Engineer: The binder covers a patch of aromatic side chains and nearby charges on the loops, strands and helices of a DPANN-group oxidized purine nucleoside triphosphate hydrolase.

Target sequence: MDRPTKQATLCVICNEDEILLAMKKRGFGVGKYNGFGGKVNPGETIEEAVVRELEEESGLCAKVEDVQKVAELDFYFPYKPEWDQTVHVYLVRKYSGVPHETDEMAFEWFTRDTIPYDRMWDDDKYWLPLVLAGKKVEATFIFKEVQGESRVDYKDIKLKE

Starting minibinder: QSVLDRFGFSPEEKAEYERAIEALHAKYAMYARFGPPDEAELREMLKGVDPKFAAAYLARVRQ

Predicted complex (target, then binder):
């Protein structure tokens, strides 16, 4: 199975005991908590896209040398193959700025025990705990559609050093 | 708001537009995860939408 050609980024802001997640108040995916990310632009490195999307979505600034790759996730959507994508996941511990709630976006800090997986994309509960425990992850997720929601149908998760 | 006024929507049409766009955003919610649809994805997404609402939506997102 050939890997997806589309590429996206996802980063999670961490301090010692907590992560920062965002929730859209309107538009696509209202009510879902997520990290920060988006598509990689032409001519951009993946790390450049990580820091650009972080600033655009939260106002937080990080340097490309301070982002840490922790996962690479291949997503397949048989019911909507145009969504097939490789997601490059980063942790960011060093940054400047403070996010503030707007009409479009809310931000919330969660301890590892309070992460709202039931209000996040269905794959997050399978890989996020591993990367927060210090593991590196390569994974494949195949999704099915259940009443308009994307649910994990198949997963293959590999830990790296 | 001012975009829909420029399209001449009645109050009923504005309400219908908002319901249609809310349904569209729910159907394509995964773009919250991957970033906004590019031009090809946007065209595909809007194929099933009433053309006047699609035009107004495009005017709003390009604003």
């Amino acid at each position: 199975m050939d890997r997806p050609t589309k590429q996206a980024t996802l980063c999670v802001i961490c301090n010692e005991d907590e992560i920062l997640l965002a929730m859209k108040k309107r538009g696509f995916g209202v009510g879902k908590y997520n990290g920060f990310g988006g598509k990689v632009n032409p001519g951009e490195t993946i790390e450049e896209a990580v820091v650009r999307e972080l600033e655009e979505e939260s106002g937080l600034c990080a340097k490309v040398e301070d982002v840490q790759k922790v996962a690479e996730l291949d997503f397949y959507f048989p019911y909507k193959p145009e969504w097939d994508q490789t997601v490059h996941v980063y942790l960011v511990r060093k940054y400047s700025g403070v996010p503030h709630e707007t009409d479009e976006m809310a931000f919330e800090w969660f301890t590892r025990d309070t992460i709202p997986y039931d209000r996040m994309w269905d794959d997050d509960k399978y890989w996020l705990p591993l990367v927060l425990a210090g593991k590196k992850v390569e994974a494949t997720f195949i999704f099915k559609e259940v009443q308009g929601e994307s649910r994990v149908d198949y997963k293959d998760i590999k830990l790296k050093e | 708001q001012s975009v829909l006024d420029r399209f001449g929507f009645s109050p009923e049409e504005k309400a219908e537009y908002e319901r249609a766009i809310e349904a569209l955003h729910a159907k394509y919610a995964m773009y919250a995860r991957f970033g906004p649809p590019d031009e090809a994805e946007l065209r595909e997404m809007l194929k099933g939408v009433d053309p006047k609402f699609a035009a107004a939506y495009l005017a709003r997102v390009r604003q």

Analyst: The structures are models, so every binding effect is a prediction rather than a measurement.

Engineer: The first step puts leucine in place of the binder's Tyr28, which lies against target Phe28 and Lys80, and glutamine in place of Pro36, whose backbone hydrogen-bonds to target Lys39. Quick sanity check: gain, loss, or wash?

Analyst: A large predicted loss, with no reliable binding position. The smaller leucine or a more flexible loop could be responsible. The starting design stays the parent, the best so far, on which each step builds.

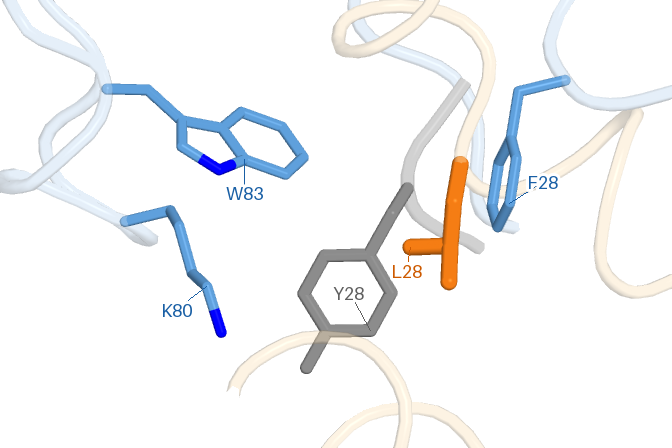
Leucine in place of Tyr28 near target Phe28, Lys80 and Trp83, with old side chains gray, new ones orange and target residues blue. Here and below, any dashes link polar atoms that lie close in one sampled model; a bond that most other predictions lack is treated as absent in the text.

Engineer: Next come glutamine in place of Phe34 and leucine in place of Glu41. Phe34 nestles among target Phe75, Phe77, Gln85 and Val87 and hydrogen-bonds to Lys39 backbone to backbone; Glu41 forms salt bridges with target Lys6 and Lys39. Weaker or stronger partner?

Analyst: Much weaker, the models suggest, and they cannot place it with confidence. Losing a ring from a largely hydrophobic pocket probably matters, though the acid goes too.

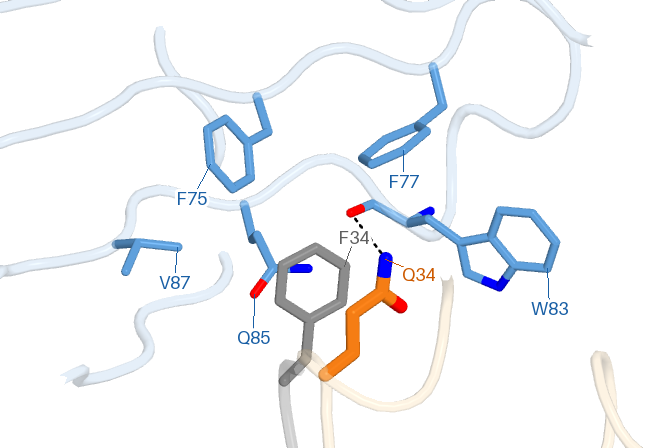
Glutamine in place of Phe34, with target Phe75, Phe77 and Val87.

Engineer: Take histidine in place of Arg33, which touches target Trp121 and pairs with Asp123 and Asp124, plus tyrosine in place of Pro36, the backbone partner of target Lys39. Tell me whether affinity rises or falls.

Analyst: It is predicted to fall. His33 keeps target Trp121 and hydrogen-bonds to Asn34, while Tyr36 trades target Lys39 for Phe28. Short and mostly neutral, histidine makes no salt bridge, which may explain the decline.

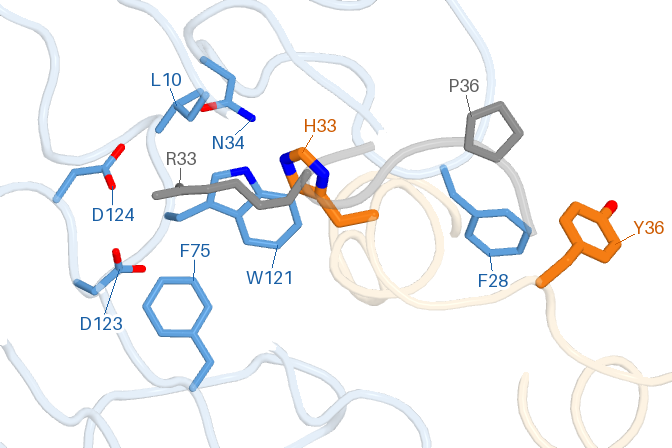
Histidine in place of Arg33 and tyrosine in place of Pro36, with target Phe28, Trp121 and Asp123.

Engineer: Would proline in place of Ala29 and serine in place of Gly48 hurt? Ala29 grazes target Phe28, Gly29 and Trp121; Gly48 has no lasting contact.

Analyst: Yes, they're predicted to hurt badly, leaving no dependable pose. Proline lacks the backbone NH a helix needs, so it may distort the binder's second helix, which supplies most of the interface.

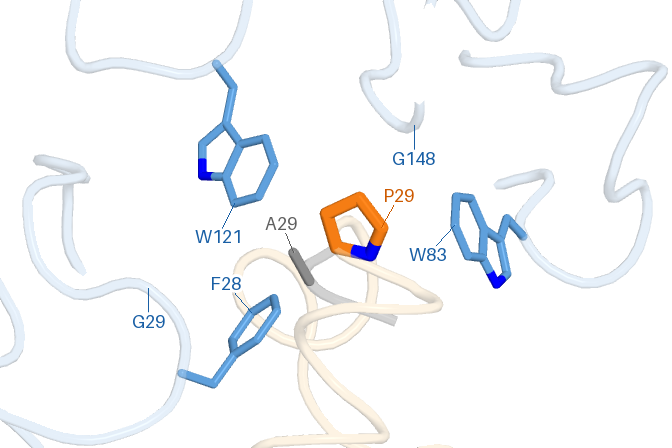
Proline in place of Ala29, with target Phe28, Gly29 and Trp121.

Engineer: Consider valine in place of that lightly touching Ala29, with aspartate in place of Ala32, which rests against target Phe28 and Trp121. Label it gain, loss, or neutral.

Analyst: Loss, and a large one in the prediction; its placement is uncertain. Branched valine suits helices less well than alanine, and aspartate would bring a charge between aromatic rings. Either could be costly.

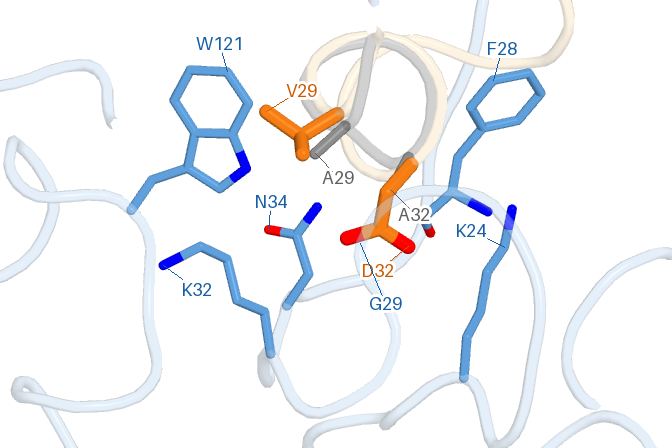
Valine in place of Ala29 and aspartate in place of Ala32, with target Phe28 and Trp121.

Engineer: Now tyrosine in place of His25, which sits against target Gly27 and Phe28, and arginine in place of Glu41, the partner of target Lys6 and Lys39. Gain, loss, or wash?

Analyst: A predicted loss. Tyr25 keeps those contacts and adds a backbone hydrogen bond with target Gly29. Arg41 pairs with target Glu145 but approaches the like-charged Lys80, and binder Arg33 loses target Asp124. The altered charge pairing may be the cost.

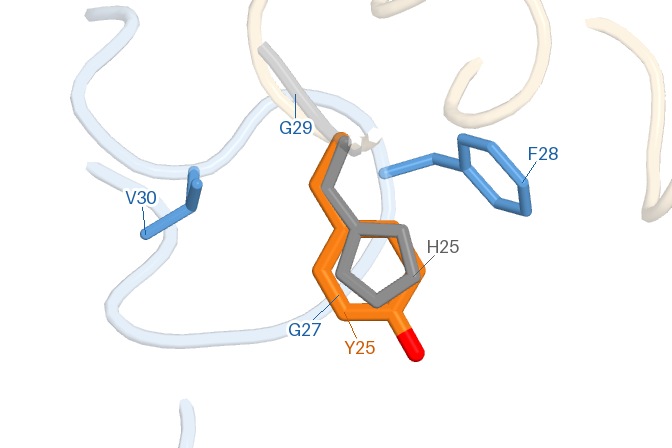
Tyrosine in place of His25 near target Gly27 and Phe28, with the old binder superimposed on the new pose.

Engineer: With valine in place of Ala29, which skims the target, and tyrosine in place of Met45, which leans on target Phe28, is the binder weaker or stronger?

Analyst: Far weaker, by prediction, with no trustworthy pose. Both variants carrying Val29 fare badly, hinting at limited room there, but each has another mutation that could be to blame.

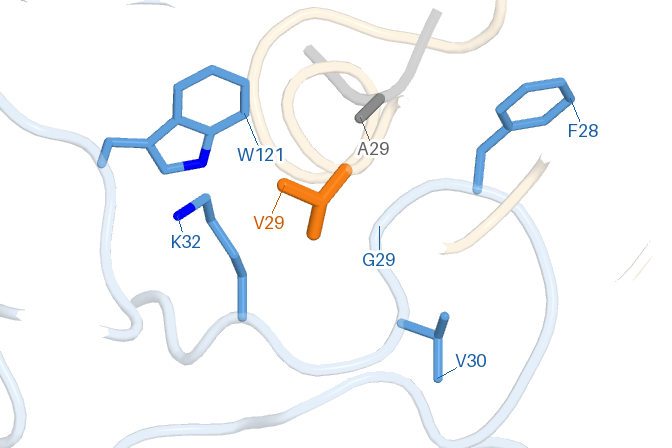
Valine in place of Ala29, with target Phe28, Gly29 and Trp121.

Engineer: Then glycine in place of Ala32, beside target Phe28 and Trp121, and lysine in place of Arg33, which meets target Trp121, Asp123 and Asp124. Does that gain or lose affinity?

Analyst: It gains predicted affinity and becomes the parent. Gly32 only brushes the target. Lys33 keeps target Trp121 and Asp123, gives up Asp124 and adds Phe75, while binder Phe34 loses its backbone bond to target Lys39. Removing a methyl may let the helix settle as lysine's slender chain fits along the rings, but the mutations share the credit.

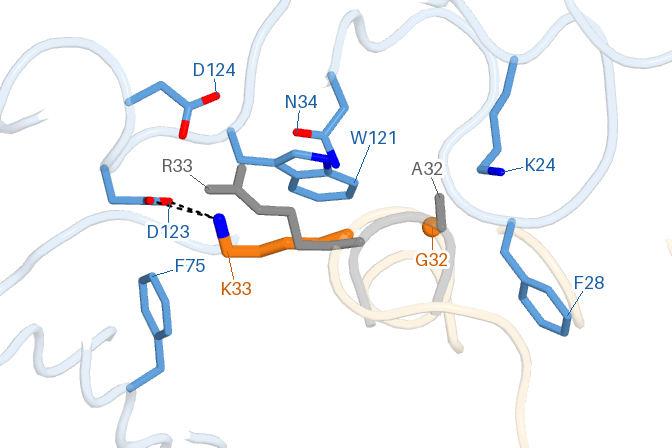
Glycine in place of Ala32 and lysine in place of Arg33, with target Phe75, Trp121 and Asp123.

Engineer: Would glutamate in place of Asp38, which grazes target Lys39, and aspartate in place of Glu41, which pairs with target Lys6 and Lys39, hurt?

Analyst: Yes, they're expected to. Glu38 makes no stable contact, and Asp41 pairs with target Lys80 instead, near the like-charged Glu82. Charge is conserved, so reach seems to matter.

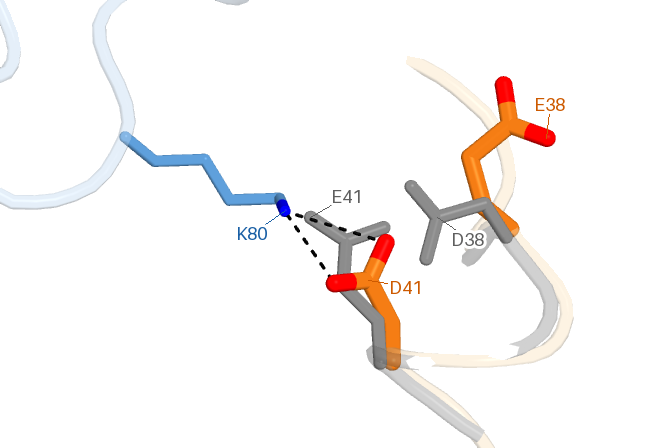
Glutamate in place of Asp38 and aspartate in place of Glu41, with target Lys80 and the old binder superimposed on the new pose.

Engineer: How would you label valine in place of Lys27, which just reaches target Trp83, with tryptophan in place of Pro37, which touches target Phe28?

Analyst: A large predicted loss, without a convincing pose. Tryptophan may be too bulky for that loop position, or valine may unsettle the helix.

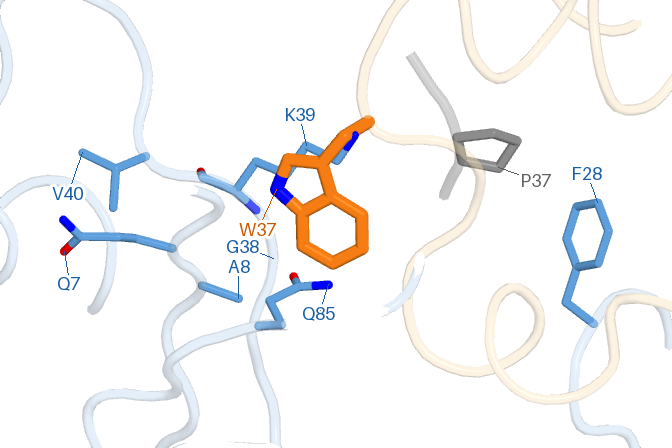
Tryptophan in place of Pro37 near target Phe28 and Lys39, with the variant superimposed on the earlier design's pose.

Engineer: Quick check on tyrosine in place of His25, next to target Gly27 and Phe28, and tyrosine in place of Gly32, which skims target Lys24, Phe28, Gly29, Asn34 and Trp121. Gain, loss, or wash?

Analyst: Loss, as modelled. Tyr25 keeps the same neighbors. Tyr32 presses against target Lys24, Phe28 and Gly29, while binder Tyr31 loses target Phe28. The added ring may disturb existing packing, though Tyr25 also appears in an earlier loss.

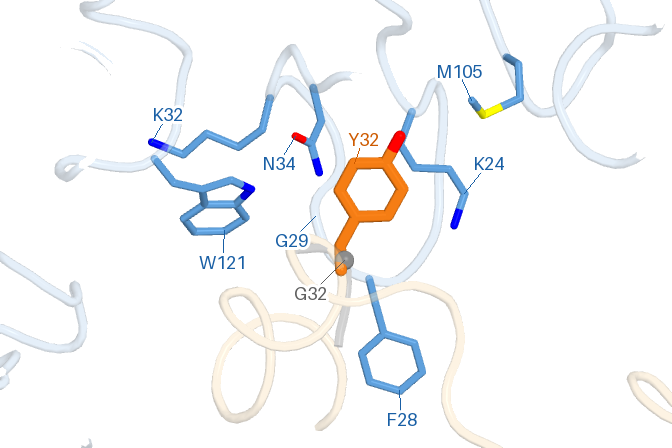
Tyrosine in place of Gly32, with target Lys24, Phe28 and Gly29.

Engineer: Take methionine in place of His25, at that same spot, and leucine in place of Met30, which lies among target Phe77, Trp83 and Trp121. Weaker or stronger?

Analyst: Much weaker, the prediction says. Both new residues keep the old partners, and binder Lys33 even gains a salt bridge with target Asp124, so the contacts don't explain it.

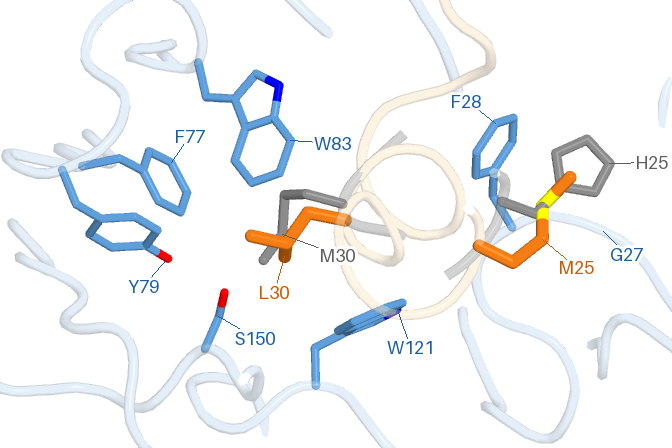
Methionine in place of His25 and leucine in place of Met30, with target Phe28, Phe77 and Trp83.

Engineer: Tell me how affinity moves with glutamine in place of Tyr31, which touches target Phe28, and glutamate in place of Phe34, in the pocket of target Phe75, Phe77, Gln85 and Val87.

Analyst: Predicted affinity drops sharply, and no credible pose emerges. Aromatic packing is removed at both positions, and burying glutamate is probably expensive. Both polar replacements for Phe34 accompany large losses.

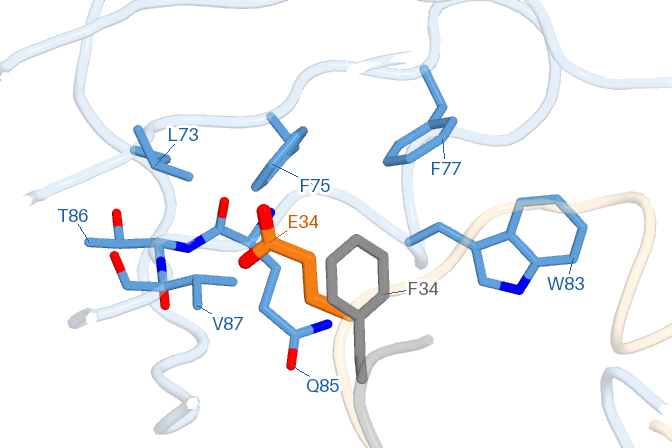
Glutamate in place of Phe34 near target Phe75, Phe77 and Val87, with the variant superimposed on the earlier design's pose.

Engineer: Would leucine in place of Met45, against target Phe28, and glutamate in place of Arg60, which has no regular target contact, hurt?

Analyst: No, they're predicted to help, and this becomes the parent. Leu45 keeps target Phe28, binder Leu24 joins it there, and binder Met30 reaches target Phe143. Less flexible than methionine, leucine may firm up that cluster. Glu60 stays off the interface, though an indirect contribution is possible.

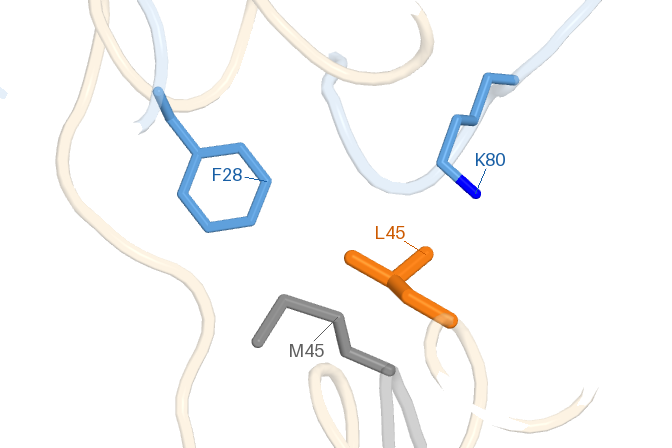
Leucine in place of Met45, with target Phe28 and Lys80.

Engineer: Label this: phenylalanine in place of Met30, which touches target Phe77, Trp83, Trp121 and Phe143, and arginine in place of Lys33, which meets target Phe75, Trp121 and Asp123.

Analyst: A large predicted loss. Phe30 swaps target Phe143 for Phe75, and binder Phe34 loses target Phe77. Arg33 pairs with both target aspartates but leaves Phe75. A rigid ring may fit less well than flexible methionine, and the extra salt bridge doesn't compensate.

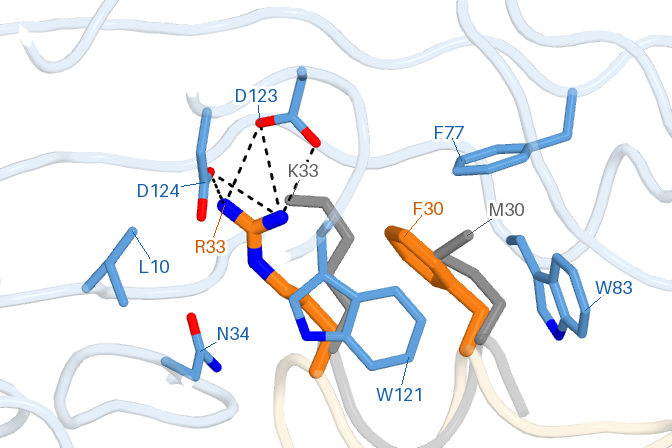
Phenylalanine in place of Met30 and arginine in place of Lys33, with target Phe77, Trp121 and Asp123.

Engineer: What about threonine in place of Lys33, removing the partner of target Asp123, with glutamate in place of Pro36, now only grazing target Lys39? Gain, loss, or wash?

Analyst: A heavy computed loss. Thr33 retains only target Trp121, and Glu36 brushes target Phe28. The binder shifts, its Leu24 leaving target Phe28 and its Tyr28 leaving target Lys80 and Trp83. Threonine's lack of reach and charge is a plausible cause.

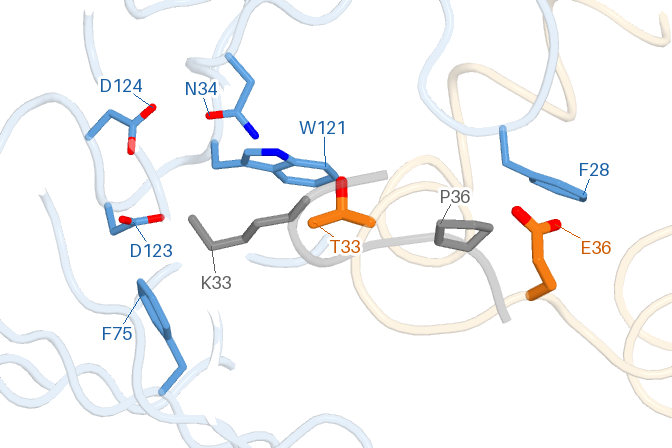
Threonine in place of Lys33 and glutamate in place of Pro36, with target Phe28, Trp121 and Asp123.

Engineer: Is it weaker or stronger with alanine in place of Gly32, which lightly touches the target around Phe28 and Trp121, and leucine in place of Val61, which has no persistent contact?

Analyst: Far weaker, the models indicate. Ala32 meets target Phe28, but binder Leu24 and Tyr28 lose the same contacts as in the previous step. Even a methyl may crowd this spot, although Leu61 prevents a clean attribution.

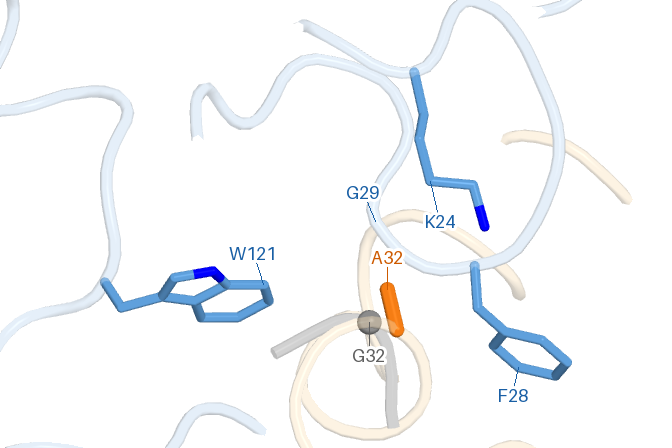
Alanine in place of Gly32, with target Phe28, Gly29 and Trp121.

Engineer: Take isoleucine in place of Tyr28, which spans target Phe28, Lys80 and Trp83, and methionine in place of Lys33, beside target Phe75, Trp121 and Asp123. Does affinity rise or fall?

Analyst: It is predicted to fall steeply, with the pose unresolved. Isoleucine, like leucine earlier, probably cannot cover what tyrosine does, and methionine offers length without a charge.

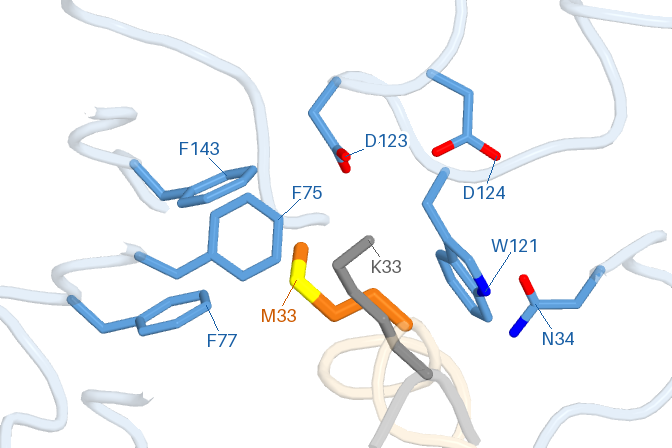
Methionine in place of Lys33, with target Phe75, Trp121 and Asp123.

Engineer: Would leucine in place of that same Lys33 hurt, together with aspartate in place of Glu41, now just skimming target Lys6 and Lys39?

Analyst: Yes, severely, by prediction. Leu33 keeps only target Trp121, Asp41 again sits near target Lys80 and Glu82, and binder Leu24 and Tyr28 lose contacts. Hydrophobicity alone seems insufficient at position 33, though Asp41 may share the cost.

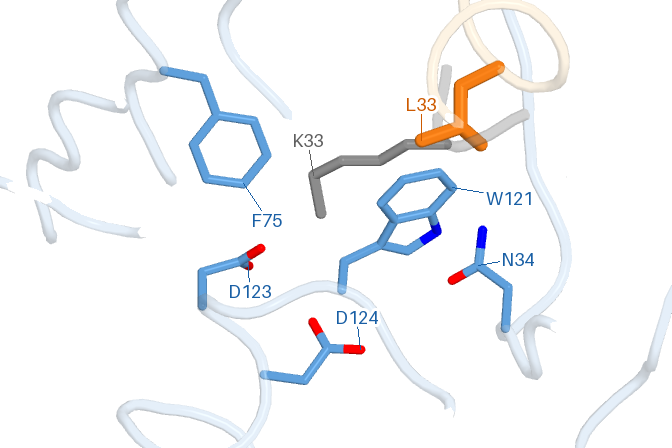
Leucine in place of Lys33, with target Phe75, Trp121 and Asp123.

Engineer: Which design comes out best?

Analyst: The one with glycine in place of Ala32, lysine in place of Arg33, leucine in place of Met45 and glutamate in place of Arg60. It is predicted to bind far better than the start, with a confidently modelled interface.

Final sequence: QSVLDRFGFSPEEKAEYERAIEALHAKYAMYGKFGPPDEAELRELLKGVDPKFAAAYLAEVRQ

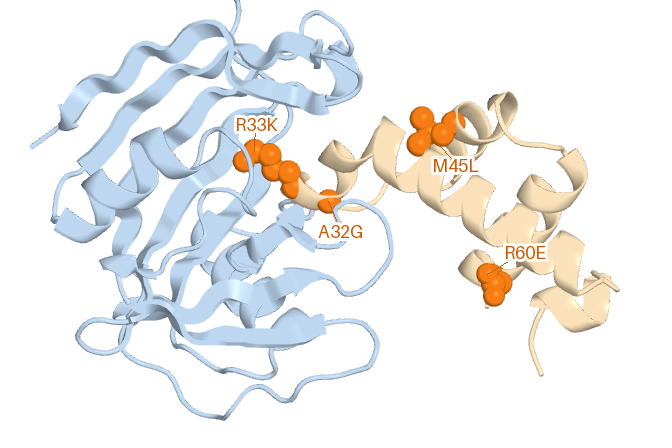
The final complex, with the target pale blue, the binder pale orange and side chains that differ from the start as orange spheres.

Engineer: So what does this target want?

Analyst: The predictions favor surrounding target Phe28 with binder Leu24, His25, Tyr28, Tyr31, Pro37 and Leu45. They favor flexible Met30 among target Phe77, Trp83, Trp121 and Phe143, and aromatic Phe34 in the pocket by target Phe75 and Val87. Binder positions 29 and 32 do best small, as alanine and glycine, while lysine at 33 combines aromatic packing with a salt bridge to target Asp123.

The models disfavor polar residues at binder position 34, aliphatic ones at 28, uncharged ones at 33, bulk at 32 or 37, proline within the binding helix, and replacing Glu41. Because mutations come in pairs, each preference remains an inference.